Designing an antibody Fv against a bacterial nucleotidyl transferase domain protein

The starting design is an antibody Fv that sits across a helix and neighboring loops of its target, a bacterial polymerase nucleotidyl transferase domain-containing protein.

Starting design: VH: QVQLVQSGAEVKKPGSSVKVSCKASGGIFRKHQIHWVRQAPGQGLEWMGGIYPAKGATDYNQRFKGRVTITADESTSTAYMELSSLRSEDTAVYYCARDFEFLTRYPLFAYWGQGTLVTVSS VL: DIVMTQTPLSLSVTPGQPASISCRSSQSLVNSKGASALHWYLQKPGQSPQLLIYFVPFRASGVPDRFSGSGSGTDFTLKISRVEAEDVGVYYCMQSLQYPLTFGQGTKLEIK

Target: MVELKEIESLSKRIVKEFNPERIILFGSYAYGEPGPDSDVDLLVILRFEGRNFWKSLEILNRVNPSFPLELLARRPEDTSRRYSEGDPLIREALDRGKVLYERNG

Computed backbone of the complex, before any changes:
């Protein structure tokens, strides 16, 4: 099991390296009962060019986490659009997730 | 640190079987795929198969279908590869390999065991 | 099966000079997320393979920046900007788009 302080420490490294607008913890570590098969799920909202998967890999490569996680890099505009369209993953993350970081509060 | 430690070298006769172990340390064992890759003397790398312990799922290279069995024991953090009906062509170094700590959904060989030489001779 | 073809199979390089290794796949390696599922390994003499590049072009942790991977689709290149003595060994590309996982034949790099 991954401890919350490890997740918070990772969040701080992402902020330092990438200056995101928000980092949201979602899934079982945020509002469920994490089991041995549960991944840490992070939504990192930031501005960038290129494909989401490539940005997610760039972040993972730079911060080099010590535990399994699903990291989703998304643009603010795309996140707002997918939320309005009813994307189940984005809605669950934004409605039920734990905000680990938000620029300006 | 992630470390994969394999069992020692073996000398086997044709027609017998060999079972090579791979003990993993570091990370959450059941969340990481363990794959087996062999290398015959002077030859390249050949993927044999892999296991994802969390799902109990295995995948095998069809070239070895029926001769390779890959298993895992979570209580000892150890994966096993058994190759049956050995032939002289099976003489090779057998490696286990594992994915990154943070990328568990992709068959990616970020860490490798030290290799196990299996010699098949009459 | 996806066939991976490396060229050259052998090369000899003066220290400090660049080296380039080509890997071609029999079909596109672009996955559903737009990344190429192509990885590079180095096997130094007497050692296990080690990961250099994953999902080209990302370098694994601890790999010097003189190593770079490029390409997309079916054509990929590993470059070493300035070869050092410690770079000798056999280089393999591998695809992980689909099972069975397949490697190129290997490229032996030597210092002359």
């Amino acid at each position: 099991m991954v401890e919350l302080k490890e997740i918070e420490s990772l969040s701080k490294r992402i902020v330092k390296e990438f200056n995101p607008e928000r980092i949201i913890l979602f899934g079982s570590y945020a509002y469920g009962e994490p089991g041995p098969d549960s991944d840490v799920d992070l939504l990192v909202i930031l501005r960038f060019e290129g494909r989401n998967f490539w940005k997610s890999l760039e972040i993972l490569n730079r911060v080099n986490p010590s535990f399994p996680l699903e990291l989703l890099a998304r643009r603010p505009e795309d996140t707002s659009r997918r939320y309005s369209e009813g994307d189940p993953l984005i809605r669950e993350a934004l409605d039920r997730g734990k905000v680990l970081y938000e620029r300006n509060g | 640190q992630v470390q994969l430690v394999q069992s020692g070298a073996e000398v086997k006769k044709p027609g017998s079987s060999v079972k090579v172990s791979c003990k993993a340390s570091g990370g959450i064992f059941r969340k990481h795929q363990i794959h087996w890759v062999r290398q015959a003397p002077g030859q390249g790398l050949e993927w044999m198969g892999g296991i994802y312990p969390a799902k109990g799922a295995t995948d095998y290279n069809q070239r070895f279908k029926g001769r390779v069995t890959i298993t895992a024991d979570e209580s000892t953090s150890t994966a096993y590869m058994e190759l049956s009906s050995l032939r002289s062509e099976d003489t090779a170094v057998y490696y286990c390999a594992r994915d990154f700590e943070f990328l568990t959904r992709y068959p990616l060989f970020a860490y490798w065991g030290q290799g196990t030489l299996v010699t098949v001779s009459s | 099966d996806i066939v991976m073809t490396q060229t050259p199979l052998s090369l000899s390089v003066t220290p400090g000079q660049p080296a380039s290794i080509s890997c071609r796949s029999s079909q596109s390696l672009v996955n559903s997320k737009g990344a190429s599922a192509l990885h590079w390994y180095l096997q130094k003499p007497g050692q296990s393979p080690q990961l250099l590049i994953y999902f080209v072009p990302f370098r694994a942790s601890g790999v010097p920046d003189r190593f770079s991977g490029s390409g997309s689709g079916t054509d990929f290149t590993l470059k070493i900007s300035r070869v050092e003595a410690e770079d000798v060994g056999v280089y393999y590309c591998m695809q992980s788009l689909q099972y069975p996982l397949t490697f190129g034949q290997g490229t032996k790099l030597e210092i002359k």

Binder residues are marked HC (heavy chain) or LC (light chain), and unmarked residues belong to the target. Numbering runs sequentially along each chain. All structures and outcomes are computed rather than measured, with the effect of each change inferred from how a structure prediction rates the interface.

The LC covers the target helix, laying CDR-L1 and CDR-L2 against Phe53, Trp54 and Leu57 and forming hydrogen bonds to Asn61. CDR-H3 runs from this helix along the following loop to Glu70. In CDR-H1, HC Arg30 and HC Lys31 form salt bridges with Asp37 and Asp39. Each step makes substitutions in the template, meaning the best design so far.

1. HC Thr104Pro with LC Lys33Asp is predicted to bind far more weakly. In the template, HC Thr104 rests on Pro68 and LC Lys33 lies against Phe53, whereas the variant cannot be placed reliably. Proline may restrict the CDR-H3 backbone, and aspartate lacks the long aliphatic stem that lysine can lay on a ring. Either could be responsible, and neither is kept.

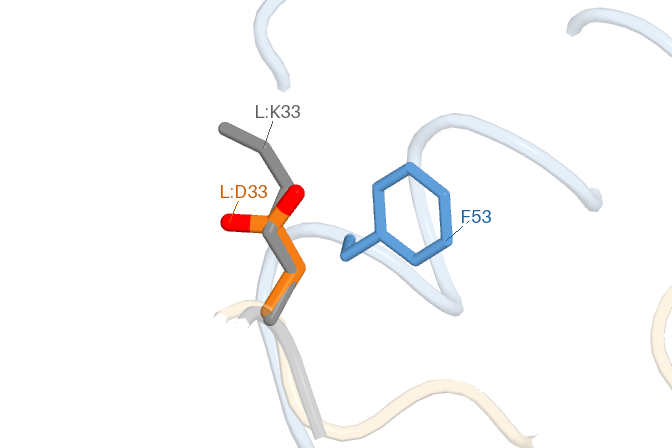
LC Lys33Asp beside target Phe53, with the old side chain in gray, the new one in orange and the target in blue. Each close-up shows one of several predicted models, with close polar atoms joined by dashes; the text goes by what most predictions agree on, which may be fewer bonds.

2. HC Asp99Asn/Phe100Met ranks far worse and is dropped. Neither original residue keeps a steady hold on the target, so direct contacts do not explain why the variant lacks a dependable pose. These positions may support the shape of CDR-H3.

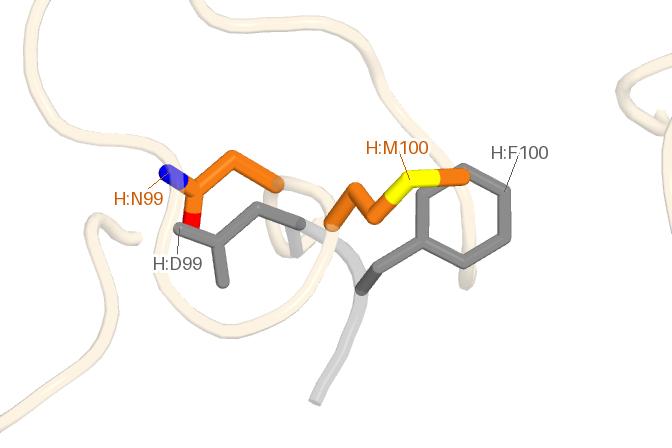
HC Asp99Asn/Phe100Met, with no target residue near enough to draw.

3. HC Glu101Ser/Phe102Tyr is a much poorer predicted binder, so the template stands. HC Glu101 lies against Ser66, and HC Phe102 fits among Leu60, Asn64 and Pro65. No clear binding mode emerges for the variant. Serine may be too short to reach, or the tyrosine hydroxyl may be costly to bury.

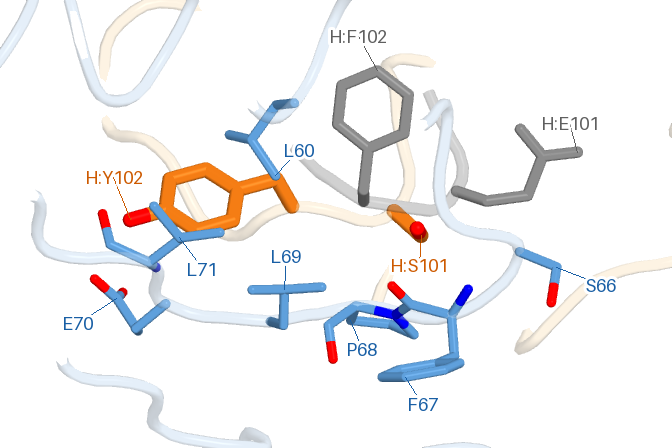
HC Glu101Ser/Phe102Tyr with target Leu60 and the stretch from Ser66 to Leu71.

4. HC Leu103Val with LC Ala35Met is computed to be strongly unfavorable. The template sets HC Leu103 against Leu57 and tucks LC Ala35 against Phe53 and Trp54. The variant's placement is uncertain, but valine plausibly falls short of the helix, while methionine may crowd the aromatic rings. Both are discarded.

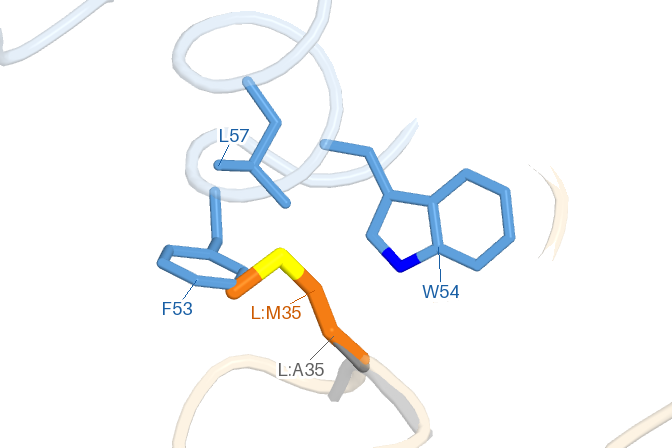
LC Ala35Met next to target Phe53, Trp54 and Leu57.

5. HC His32Phe with LC Phe55Val is predicted to weaken binding greatly and is not carried forward. HC His32 only grazes Pro68, while LC Phe55 presses on Leu57. Valine would offer less nonpolar surface to the helix, though with two substitutions and no trustworthy pose the cause stays open.

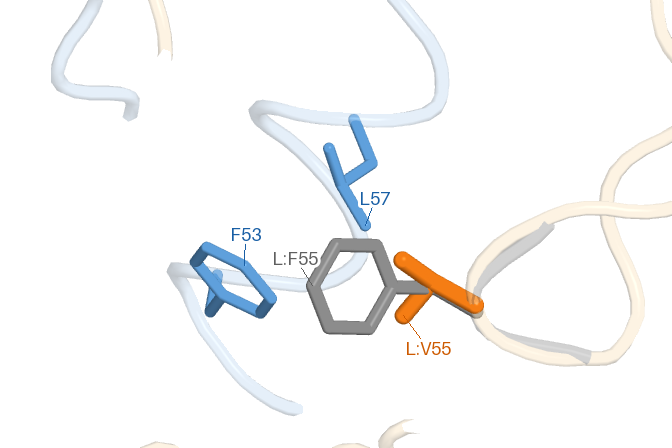
LC Phe55Val near target Phe53 and Leu57.

6. HC Arg105Ser with LC Phe58Met ranks about the same, and the template is retained. HC Ser105 gives up the arginine's salt bridge to Glu70. LC Met58 covers Trp54, Leu57, Glu58 and Asn61, just as the phenylalanine does. A flexible hydrophobic side chain can apparently stand in for this ring, and the salt bridge seems dispensable, unless the two effects cancel.

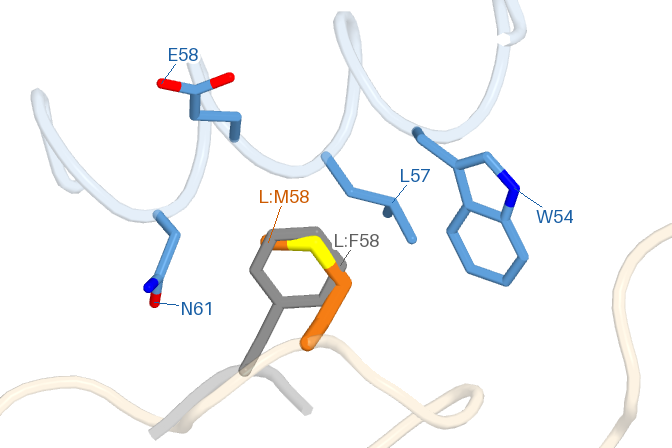
LC Phe58Met with target Trp54, Leu57, Glu58 and Asn61.

7. HC Leu103Gln with LC Phe55Tyr ranks far worse, leaving the template unchanged. Both original residues meet Leu57, and the variant has no well-defined pose. Each substitution brings a polar group toward that leucine, which probably costs hydration without supplying a hydrogen-bond partner.

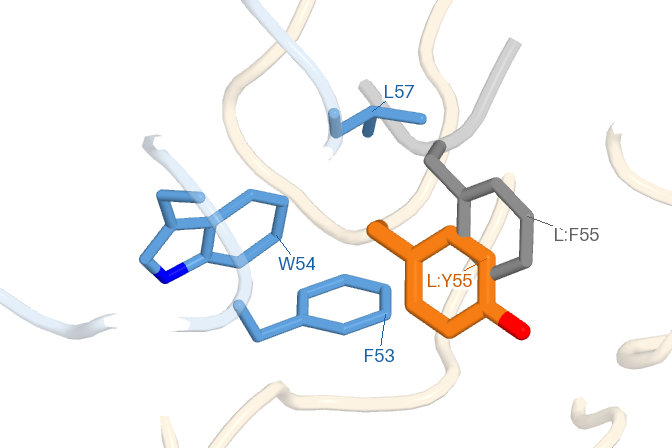
LC Phe55Tyr beside target Phe53, Trp54 and Leu57.

8. HC Phe102Tyr with LC Lys33Tyr is predicted to bind much more weakly and is set aside. The template's contacts, HC Phe102 with Leu60, Asn64 and Pro65 and LC Lys33 with Phe53, cannot be traced in this uncertain complex. HC Phe102Tyr also appears in step 3, which casts suspicion on the added hydroxyl, although neither step isolates it.

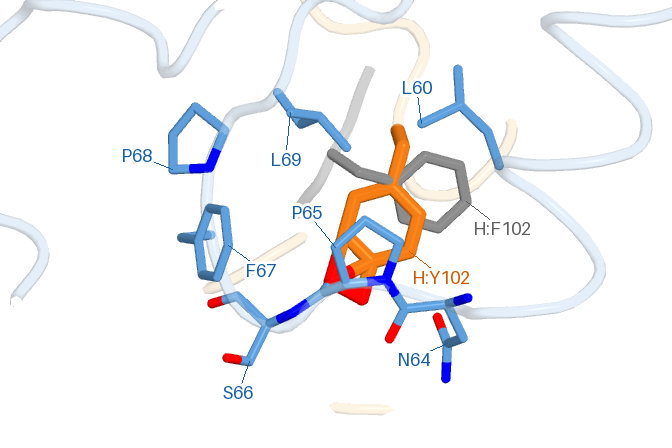
HC Phe102Tyr with target Leu60 and the stretch from Asn64 to Leu69.

9. LC Tyr54His/Arg59Gln is computed to be highly unfavorable, so the template holds. Framework residue LC Tyr54 hydrogen-bonds to Asn61, and LC Arg59 makes a backbone hydrogen bond to the same residue. The variant finds no convincing position. Histidine may be too short to preserve the first bond, while the second need not depend on the side chain.

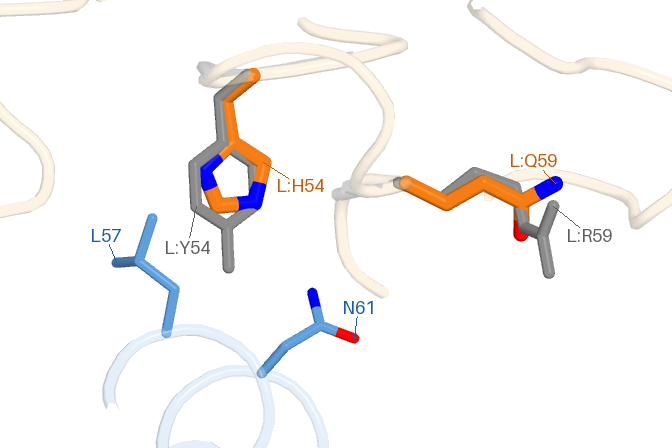
LC Tyr54His/Arg59Gln near target Leu57 and Asn61.

10. LC Ser36Glu/Pro57Phe is predicted to bind far more tightly and becomes the template. LC Phe57 rests on Trp54 as the proline did, but offers the indole a broader, aromatic surface. LC Glu36 brushes Trp54, where serine had no lasting target contact, and LC Gly34 gains a backbone hydrogen bond to Arg51. Better coverage of the tryptophan and an adjustment of CDR-L1 may both contribute.

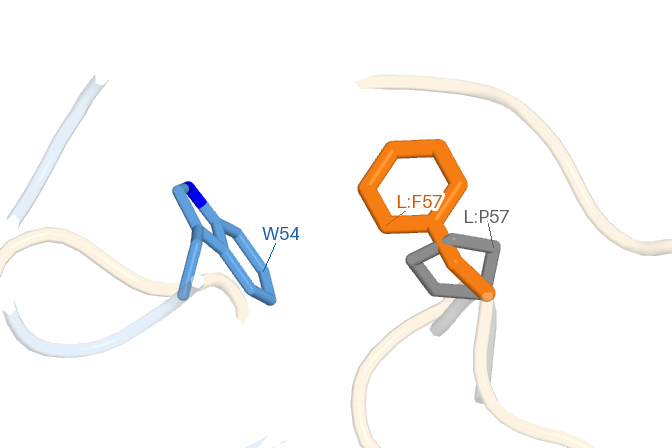
LC Pro57Phe beside target Trp54.

11. HC Glu101Lys with LC Phe55Arg is a far poorer predicted binder than the new template and is dropped. In that template, HC Glu101 meets Ser66, and LC Phe55 reaches Phe53 as well as Leu57. The variant's pose is unresolved. Arginine would put a charge on a hydrophobic patch, and the charge reversal may also disturb CDR-H3.

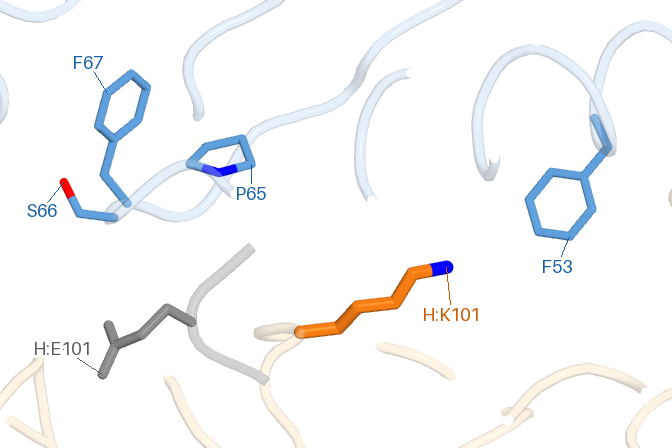
HC Glu101Lys with target Phe53, Pro65, Ser66 and Phe67.

12. LC Val30Leu/Ala35Gly is predicted to strengthen binding, and both substitutions join the template. LC Leu30 just reaches Arg51, whereas valine made no consistent contact. LC Gly35 trades the alanine's packing against Phe53 and Trp54 for light contact with both rings and Arg51. Meanwhile, LC Glu36 gains a salt bridge to Arg51. Losing the methyl group, perhaps with help from the leucine, may let the loop settle so that these charges pair.

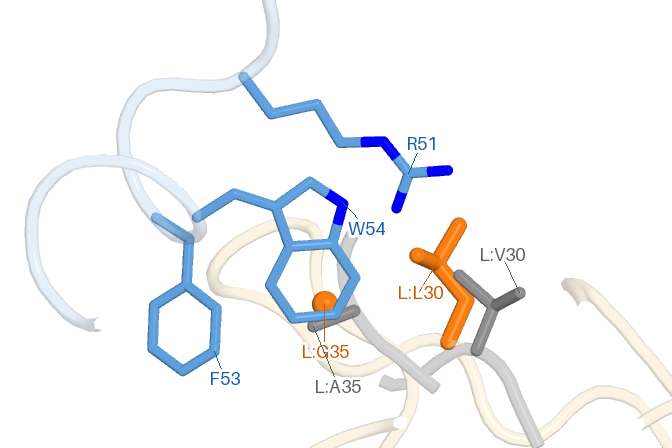
LC Val30Leu/Ala35Gly near target Arg51, Phe53 and Trp54.

13. LC Glu36Met/Phe55Val ranks far worse and is not kept. Methionine cannot form the salt bridge that LC Glu36 makes with Arg51, and valine is unlikely to span Phe53, Trp54 and Leu57 as LC Phe55 now does. The variant has no reliable pose to confirm this, but the result agrees with step 5.

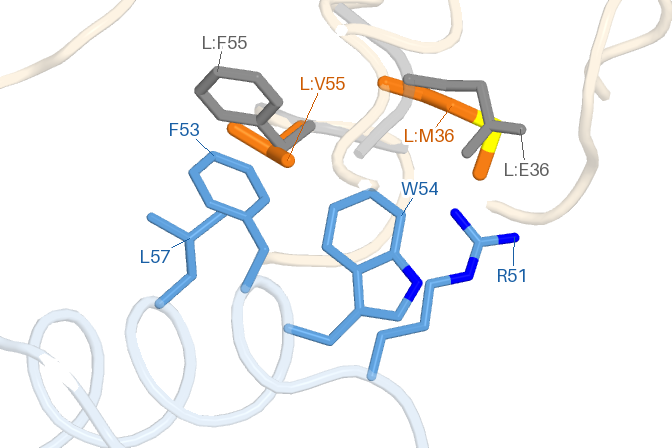
LC Glu36Met/Phe55Val with target Arg51, Phe53, Trp54 and Leu57.

14. HC Glu101Leu/Tyr106Trp is predicted to weaken binding sharply, so the template stays. HC Leu101 meets Leu60, where the glutamate met Ser66, and HC Trp106 only skims Phe53, on which the tyrosine rested. HC Phe102 leaves Leu60 and Asn64 for Phe67 and Pro68. HC Ile28 also reaches Pro68, while HC Lys31 loses a hydrogen bond to the Ser38 backbone. The new leucine may compete with HC Phe102 for Leu60, pulling the HC into a less favorable fit.

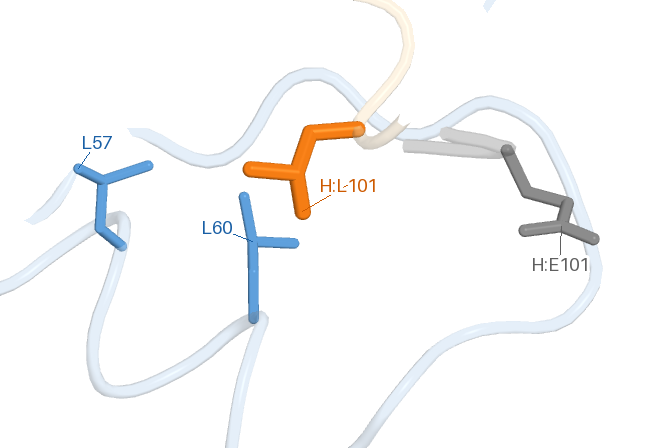
HC Glu101Leu beside target Leu57 and Leu60.

15. LC Gly35Ala/Leu101Pro is computed to be very unfavorable and is discarded. The restored LC Ala35 again lies against Phe53 and Trp54, which glycine touched only lightly, but LC Phe55 loses its contact with Trp54. Neither residue at LC position 101 engages the target steadily. Because alanine is tolerated in earlier templates, a distortion of CDR-L3 by proline may account for part of so large a drop.

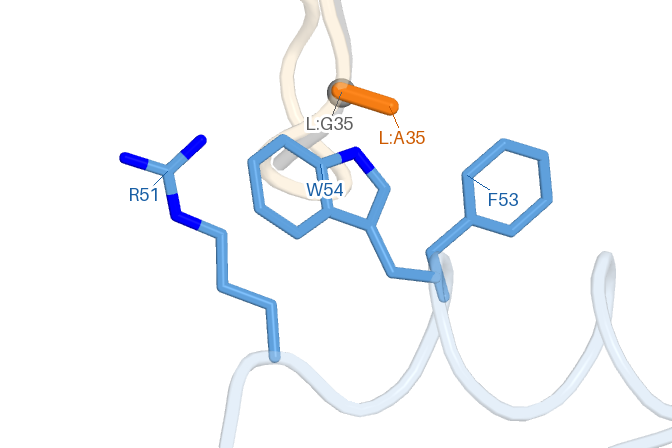
LC Gly35Ala next to target Arg51, Phe53 and Trp54.

The best design overall is the template from step 12. It carries LC Val30Leu/Ala35Gly/Ser36Glu/Pro57Phe with an unchanged HC, has a confidently modelled interface, and is predicted to bind far more tightly than the start.

Final design: VH: QVQLVQSGAEVKKPGSSVKVSCKASGGIFRKHQIHWVRQAPGQGLEWMGGIYPAKGATDYNQRFKGRVTITADESTSTAYMELSSLRSEDTAVYYCARDFEFLTRYPLFAYWGQGTLVTVSS VL: DIVMTQTPLSLSVTPGQPASISCRSSQSLLNSKGGEALHWYLQKPGQSPQLLIYFVFFRASGVPDRFSGSGSGTDFTLKISRVEAEDVGVYYCMQSLQYPLTFGQGTKLEIK

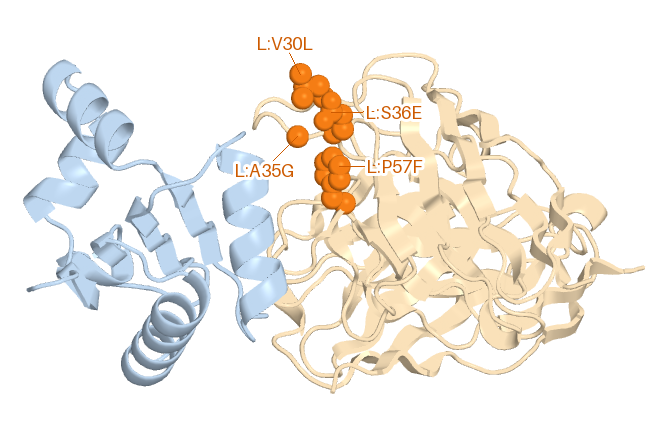
The whole final complex, with the target in pale blue, the binder in pale orange and the side chains that differ from the start as orange spheres.

The predictions favor a binder that covers the target's Phe53, Trp54 and Leu57 with large nonpolar side chains: phenylalanine at LC 55 and LC 57, phenylalanine or possibly methionine at LC 58, and leucine at HC 103. Beside that patch they favor a small residue at LC 35, best as glycine together with LC Leu30, and a glutamate at LC 36 to pair with Arg51. HC Phe102 against Leu60 and Pro65, HC Tyr106 against Phe53 and LC Tyr54 bonded to Asn61 complete the core. At the rim, HC Arg30, HC Lys31, HC Arg105 and LC Lys33 supply positive charges for Asp37, Asp39 and Glu70, though HC Arg105 appears replaceable.

The predictions disfavor shorter or more polar side chains facing Leu57, a hydroxyl at HC 102, bulk at LC 35, new prolines in either CDR3, and the changes tried at HC 99 to 101. Every substitution was made as one of a pair, so each preference for a single position remains an inference.